# Swaps in a minibinder against a DNA-directed RNA polymerase subunit

The target was a DNA-directed RNA polymerase subunit from Saccharomycetales.

Target sequence: MFILSKISDLVRIPPDQFHRDTISSITHELNNKYADKIVPHIGLCITIYDILEVDEGQLKPGDGASYINVTFRALIFKPFVGEIVTGWISKCTAEGIKVSMLGMFNDVFIPQKMLFEGCYYSPEDSAWVWPMDEETKLYFDVNEKIRFRIEQEVFVDVKPKSPKERELEQQQLQRQQEENGKEGEDKEKDNEVEIIKIEKPPAYALLGSCQTDGMGLVSWWE

Starting binder: QRLGPYTERDAELEREMLESIERRIQREIAELRRRGELTLRGLRRTIKRLARETKAEAEEARRQ

Folding the sequences together gives this model.
Amino acid sequence: MFILSKISDLVRIPPDQFHRDTISSITHELNNKYADKIVPHIGLCITIYDILEVDEGQLKPGDGASYINVTFRALIFKPFVGEIVTGWISKCTAEGIKVSMLGMFNDVFIPQKMLFEGCYYSPEDSAWVWPMDEETKLYFDVNEKIRFRIEQEVFVDVKPKSPKERELEQQQLQRQQEENGKEGEDKEKDNEVEIIKIEKPPAYALLGSCQTDGMGLVSWWE
Amino acid sequence: QRLGPYTERDAELEREMLESIERRIQREIAELRRRGELTLRGLRRTIKRLARETKAEAEEARRQ
């Protein structure tokens, strides 16, 4: 589930960090850049583990910052293909089951075709159902602990927001601020401006399966 | 700043550290859920804390 990954990067130390020692400044900037973020083609970075090498820093003219080549290790969340893991069912849809892994990673999906043979979706219950025998129906209930096999890792090349998309977001934020400033006293309860959120596709996702003994809800086998 | 060359003992301690992080996360999540105290933000803090604590224990074991 977790690995140590070796990474080399150029770290920018802003002038307001010069009062700290070099290792502390580097660790701070690396955590800001990497912690809780997807490292492309590697996994989800949890935290910086240690610093292995630090080159001499260079001041950039006009910027005032120091730039340092650093080699370090990071603690990465990266389940292996074939690994049996657990998570919590967050949503059932006709397409499959969405799973959350311990608050670290929510982009986990078990497709309909990767469930036990005979499973069907009940729209009325908003749940997948495994009719294990004629008298026994087992439900994939939301918020239950589910055991599943990792079948595939998916890294998606997410396009950066265009300048127009960034401008649109800034305009929406400005509109909210202007309305609050002009009418703020009366808007706290009923008149808040709806914020339109632009959701990004996941950069890193996992596909899982429940098709063999011991899979599905942990409670079914205990 | 490193204390010395990377060894096979360092690799073993790190493997044990990674396994310990996973076990402690599962145990802590189950306990928080049983008490009704489970929150997403609290989980993220717990995982980071356990990673730091397990690293400190591995470093202490290396000195022995």

All structures and effects on binding were inferred from computational predictions, not measured.

## Trial 1: L18K and L43F

The predicted affinity with L18K and L43F trailed that of the baseline, the starting binder. Binder L18 had rested on target F2 and I3, and binder L43 on target G103. The variant could not be placed reliably, so a buried charge and excess bulk were only possible explanations.

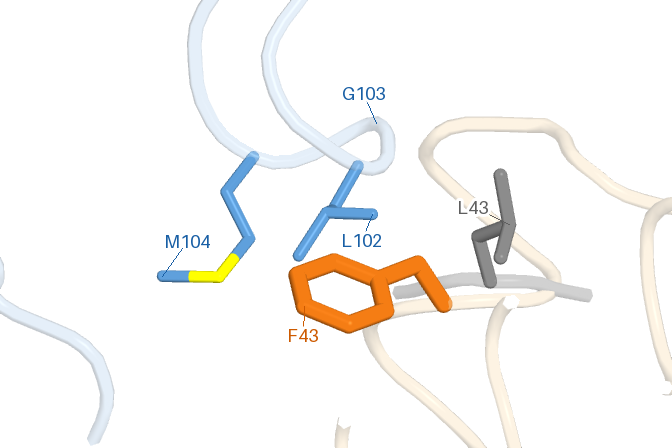
L43F overlaid on the earlier pose, with the old side chain gray, the new one orange and target L102, G103 and M104 blue. Throughout, dashed lines are the polar contacts of just the one model drawn; the text follows the consensus of the predictions, so the two can differ.

## Trial 2: R33K and I47N

Checked in silico, R33K with I47N looked like a downgrade. Binder R33 had lain against target W88 and hydrogen-bonded to the target's N143 backbone, while binder I47 met target M104. No dependable pose emerged; lysine's shorter reach or asparagine's polarity may have mattered.

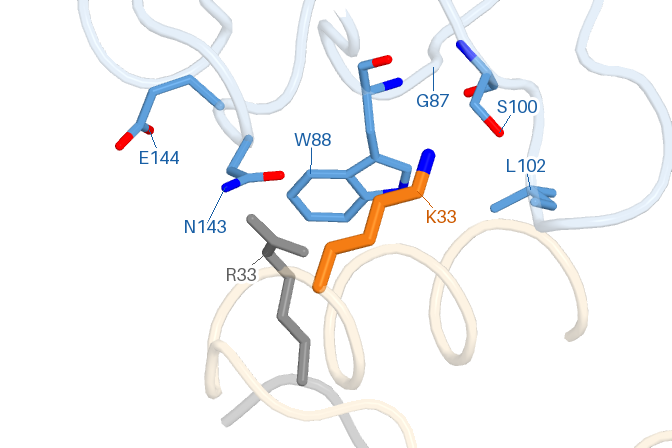
R33K overlaid on the earlier pose, near target W88 and N143.

## Trial 3: Y6R and I25A

Given Y6R and I25A, the variant was expected to bind about as well as the baseline, which stayed. Binder Y6 had only grazed target R73, while binder I25 leaned on target F2. Neither replacement held a contact, suggesting that both originals were dispensable.

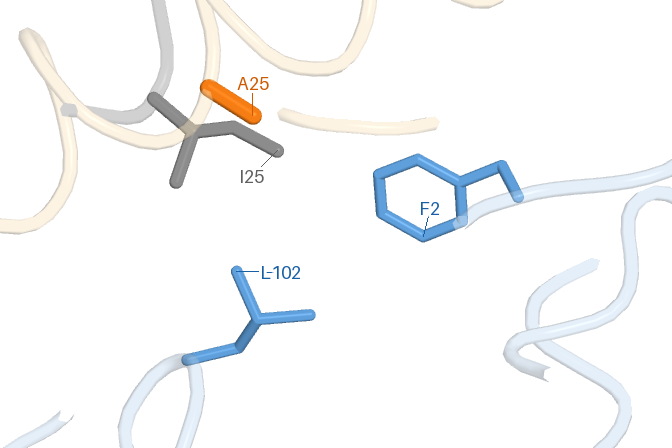
I25A beside target F2 and L102.

## Trial 4: I25R and R44E

The modelled affinity with I25R and R44E fell below the baseline's. Binder R44 had no lasting partner, and the variant's placement was uncertain. Arginine may have suited target F2 poorly, or glutamate may have repelled target D36.

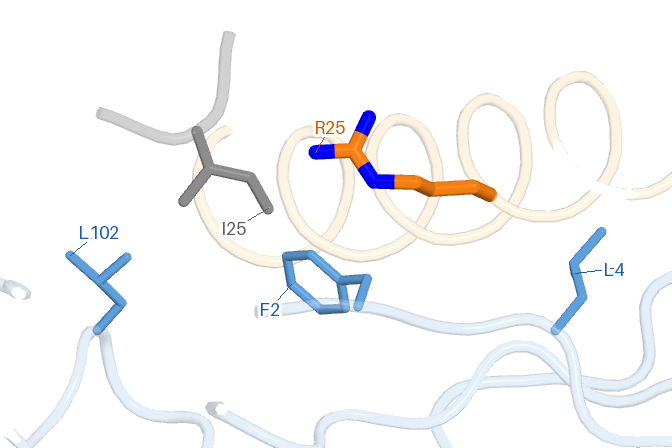
I25R overlaid on the earlier pose, near target F2, L4 and L102.

## Trial 5: I21L and I25S

In silico, I21L with I25S looked like a large upgrade, and both entered the baseline. Binder L21 kept isoleucine's partners, target F2 and L75, while binder S25 only brushed target F2 and L102. Binder L18 also gained target L4. Leucine's branching may have fitted this hydrophobic patch better, but neither swap was tested alone.

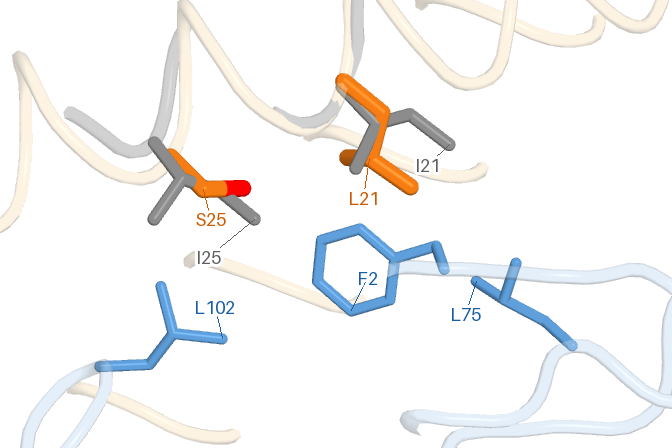
I21L and I25S beside target F2, L75 and L102.

## Trial 6: L40R and R44F

Given L40R and R44F, the variant was expected to surpass the baseline in binding, and both were carried forward. Binder L40 had touched target M104; arginine hydrogen-bonded to that residue's backbone and formed a salt bridge with target D36. At binder position 44, phenylalanine kept contact with target D36 and added I46 and M104. Charge pairing, nonpolar burial or both could have helped.

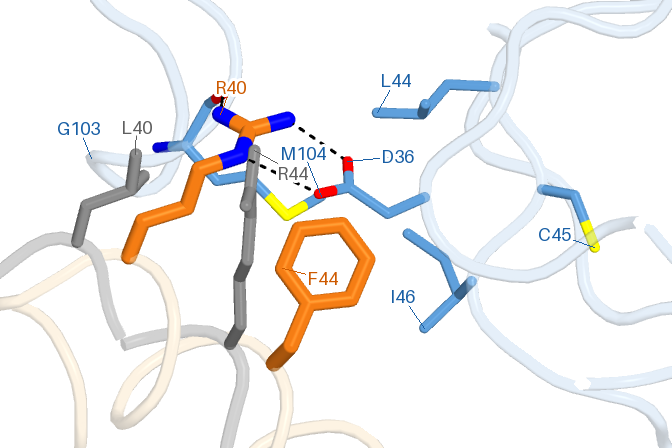
L40R and R44F beside target D36, I46 and M104.

## Trial 7: L18I and F44Q

The computed affinity with L18I and F44Q lagged far behind the baseline's. Binder I18 retained target F2 and L4, but binder Q44 met only target D36, giving up I46 and M104. Binder I47 also lost target F2 and M104. This suggested weakened hydrophobic packing along the second helix, though L18I could have contributed.

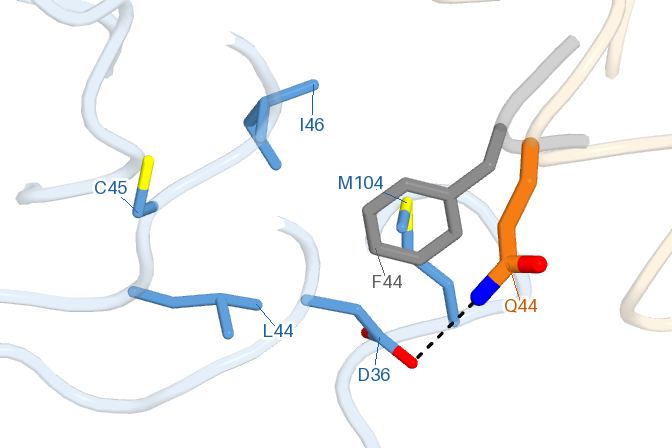
F44Q beside target D36, I46 and M104.

## Trial 8: L21A and R33K

Checked computationally, L21A with R33K looked like a severe downgrade. Binder L21 had covered target F2 and L75, and binder R33 target W88. No convincing complex was predicted. Alanine plausibly left a hole in the interface, although the lysine's share remained unknown.

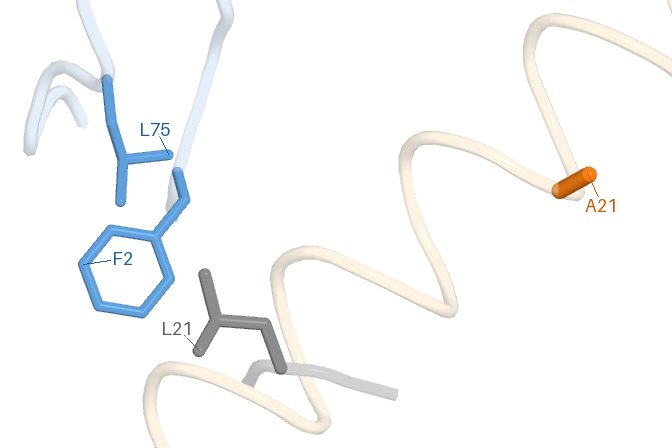
L21A overlaid on the earlier pose, near target F2 and L75.

## Trial 9: L18K and R33M

With L18K and R33M, binding was expected to fall short of the baseline. Binder M33 still lay on target W88, but binder K18 merely skimmed target F2 and I3, where leucine had packed against F2 and L4. Putting a charge on that nonpolar patch seemed the likelier cause, consistent with trial 1.

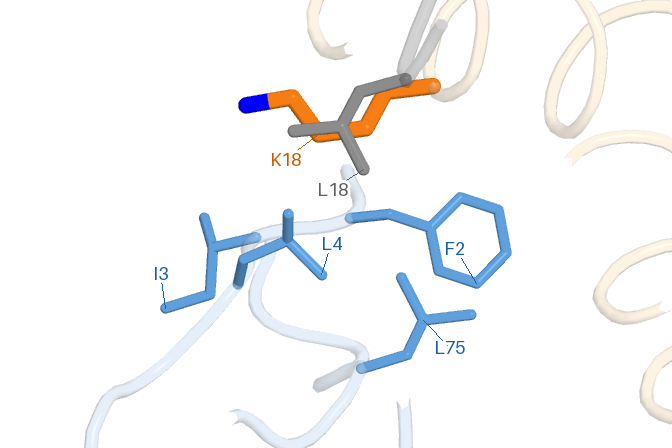
L18K beside target F2, I3 and L4.

## Trial 10: I47K

The predicted affinity conferred by I47K was far below the baseline's. Binder I47 had nestled among target F2, I46 and M104, and the variant had no trustworthy pose. These hydrophobic neighbours probably could not compensate for stripping water from a charged amine.

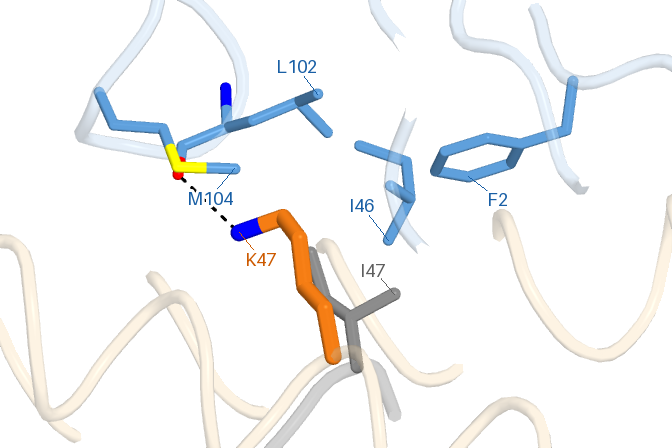
I47K among target F2, I46, L102 and M104.

## Trial 11: L43A

In silico, L43A looked like an upgrade, and it joined the baseline. Alanine stayed against target G103 but gave up M104, while binder E14, L18 and E22 gained target L4, I3 and F2, respectively. A smaller side chain facing the glycine may have let the first helix settle more closely.

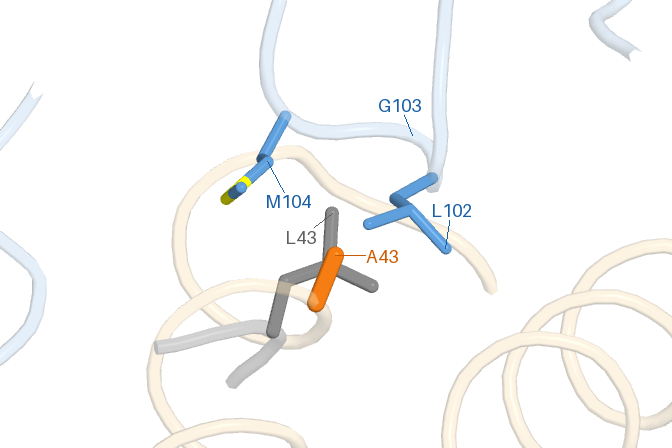
L43A beside target L102, G103 and M104.

## Trial 12: I29M

Given I29M, the variant was expected to roughly equal the baseline in binding, and it was not kept. Methionine preserved the contact with target L102 and also reached W88. Its greater flexibility may have offset the extra packing.

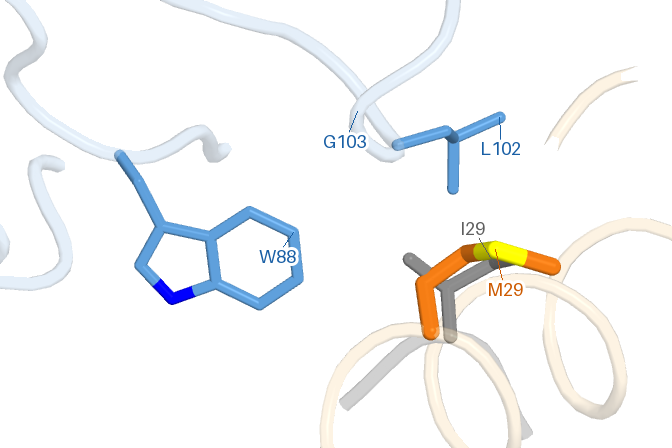
I29M beside target W88 and L102.

## Trial 13: R33H and K48R

The modelled affinity with R33H and K48R about matched that of the baseline, which stood. Binder H33 hydrogen-bonded to target W88, where arginine had bonded to N143. Binder K48 had rested on target T47, whereas arginine hydrogen-bonded to target N31, T47 and the I46 backbone. The added bonds brought no evident net benefit.

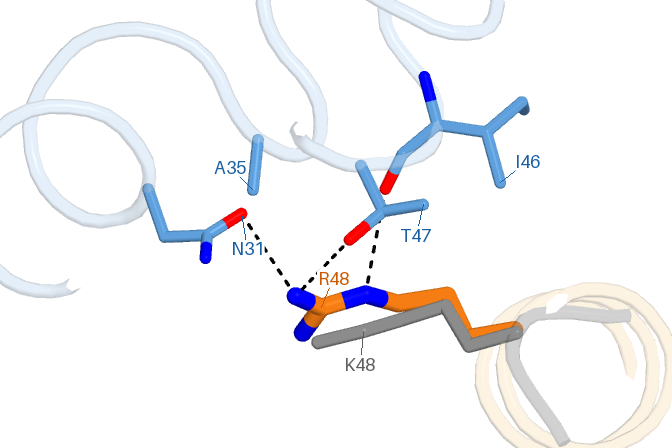
K48R beside target N31, I46 and T47.

## Trial 14: Q26S

Checked in silico, Q26S looked like a wash and was left out. Binder Q26 had leaned on target L102, which serine scarcely reached, so that contact apparently contributed little.

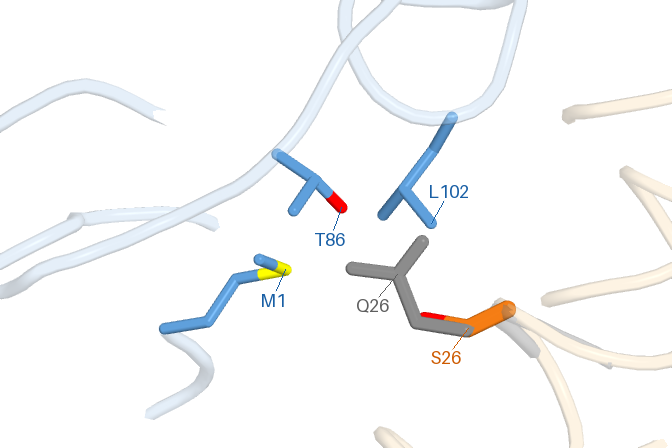
Q26S near target M1, T86 and L102.

## Trial 15: L21K and A43S

With L21K and A43S, binding was expected to fall far short of the baseline. Binder L21 had sat on target F2 and L75, and binder A43 on target G103. No reliable arrangement emerged. Burying lysine seemed the likelier problem, but serine's effect was not separated.

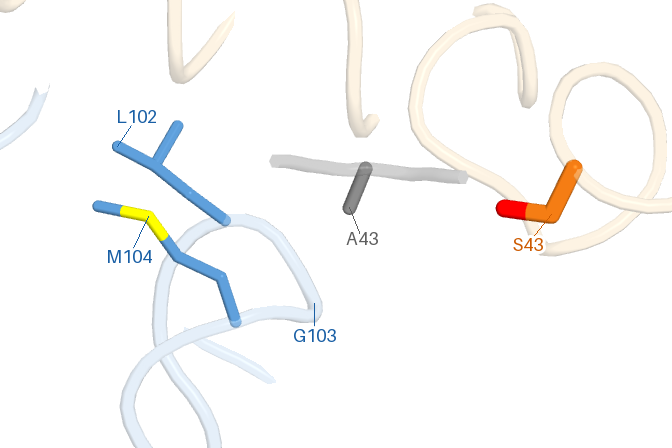
A43S overlaid on the earlier pose, near target L102, G103 and M104.

## Trial 16: L38I and F44L

The computed affinity with L38I and F44L was about level with the baseline's, and neither was retained. Binder I38, in a loop, made fuller contact with target G103. Binder L44 met target D36 and M104, where phenylalanine had met D36 and I46. Alongside trial 7, this suggested that hydrophobicity mattered more there than an aromatic ring.

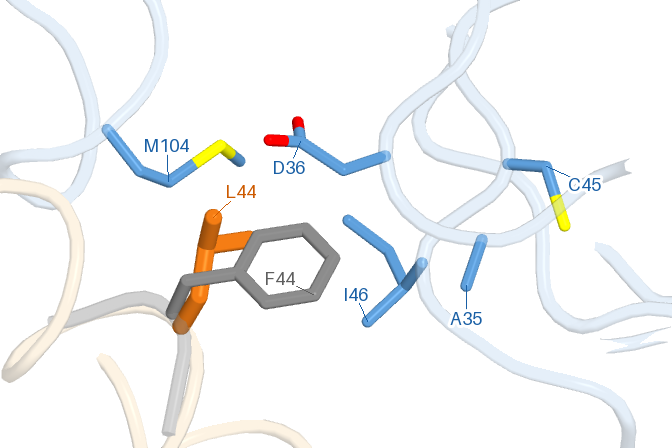
F44L beside target D36, I46 and M104.

## The final design: I21L, I25S, L40R, L43A and R44F

The best design came from trial 11 and was predicted to bind far better than the start.

Final binder: QRLGPYTERDAELEREMLESLERRSQREIAELRRRGELTRRGAFRTIKRLARETKAEAEEARRQ

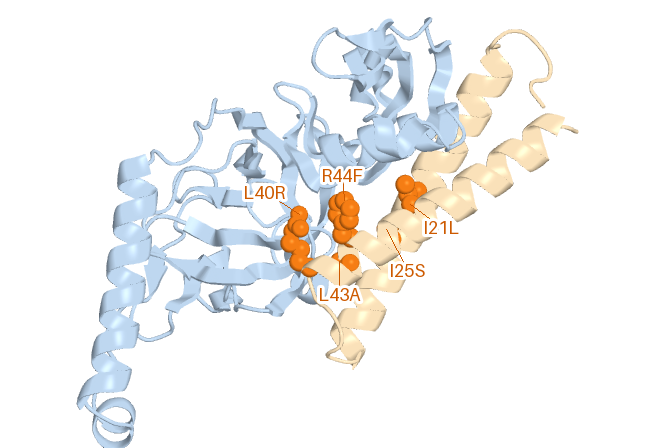
The final complex, with the target pale blue, the binder pale orange and side chains differing from the start as orange spheres.

The predictions favored a hydrophobic core around target F2, with leucines at binder positions 18 and 21 and isoleucine at 47. Along the binder's second helix, they favored a sizeable nonpolar residue at 44, arginine at 40 paired with target D36, and a small alanine at 43 facing target G103. Of these preferences, only those at 43 and 47 rested on single swaps.

Binder E14 paired with target R73, and binder K55 bonded to the target's Y49 backbone, but neither was varied. Binder position 25 accepted small residues, and 26, 29, 33, 38 and 48 each tolerated a swap without predicted gain. The changes to avoid, judging from the variants predicted to bind worse, were lysine at binder positions 18, 21 or 47, alanine at 21, and polar replacements for the nonpolar residues at 44 and 47.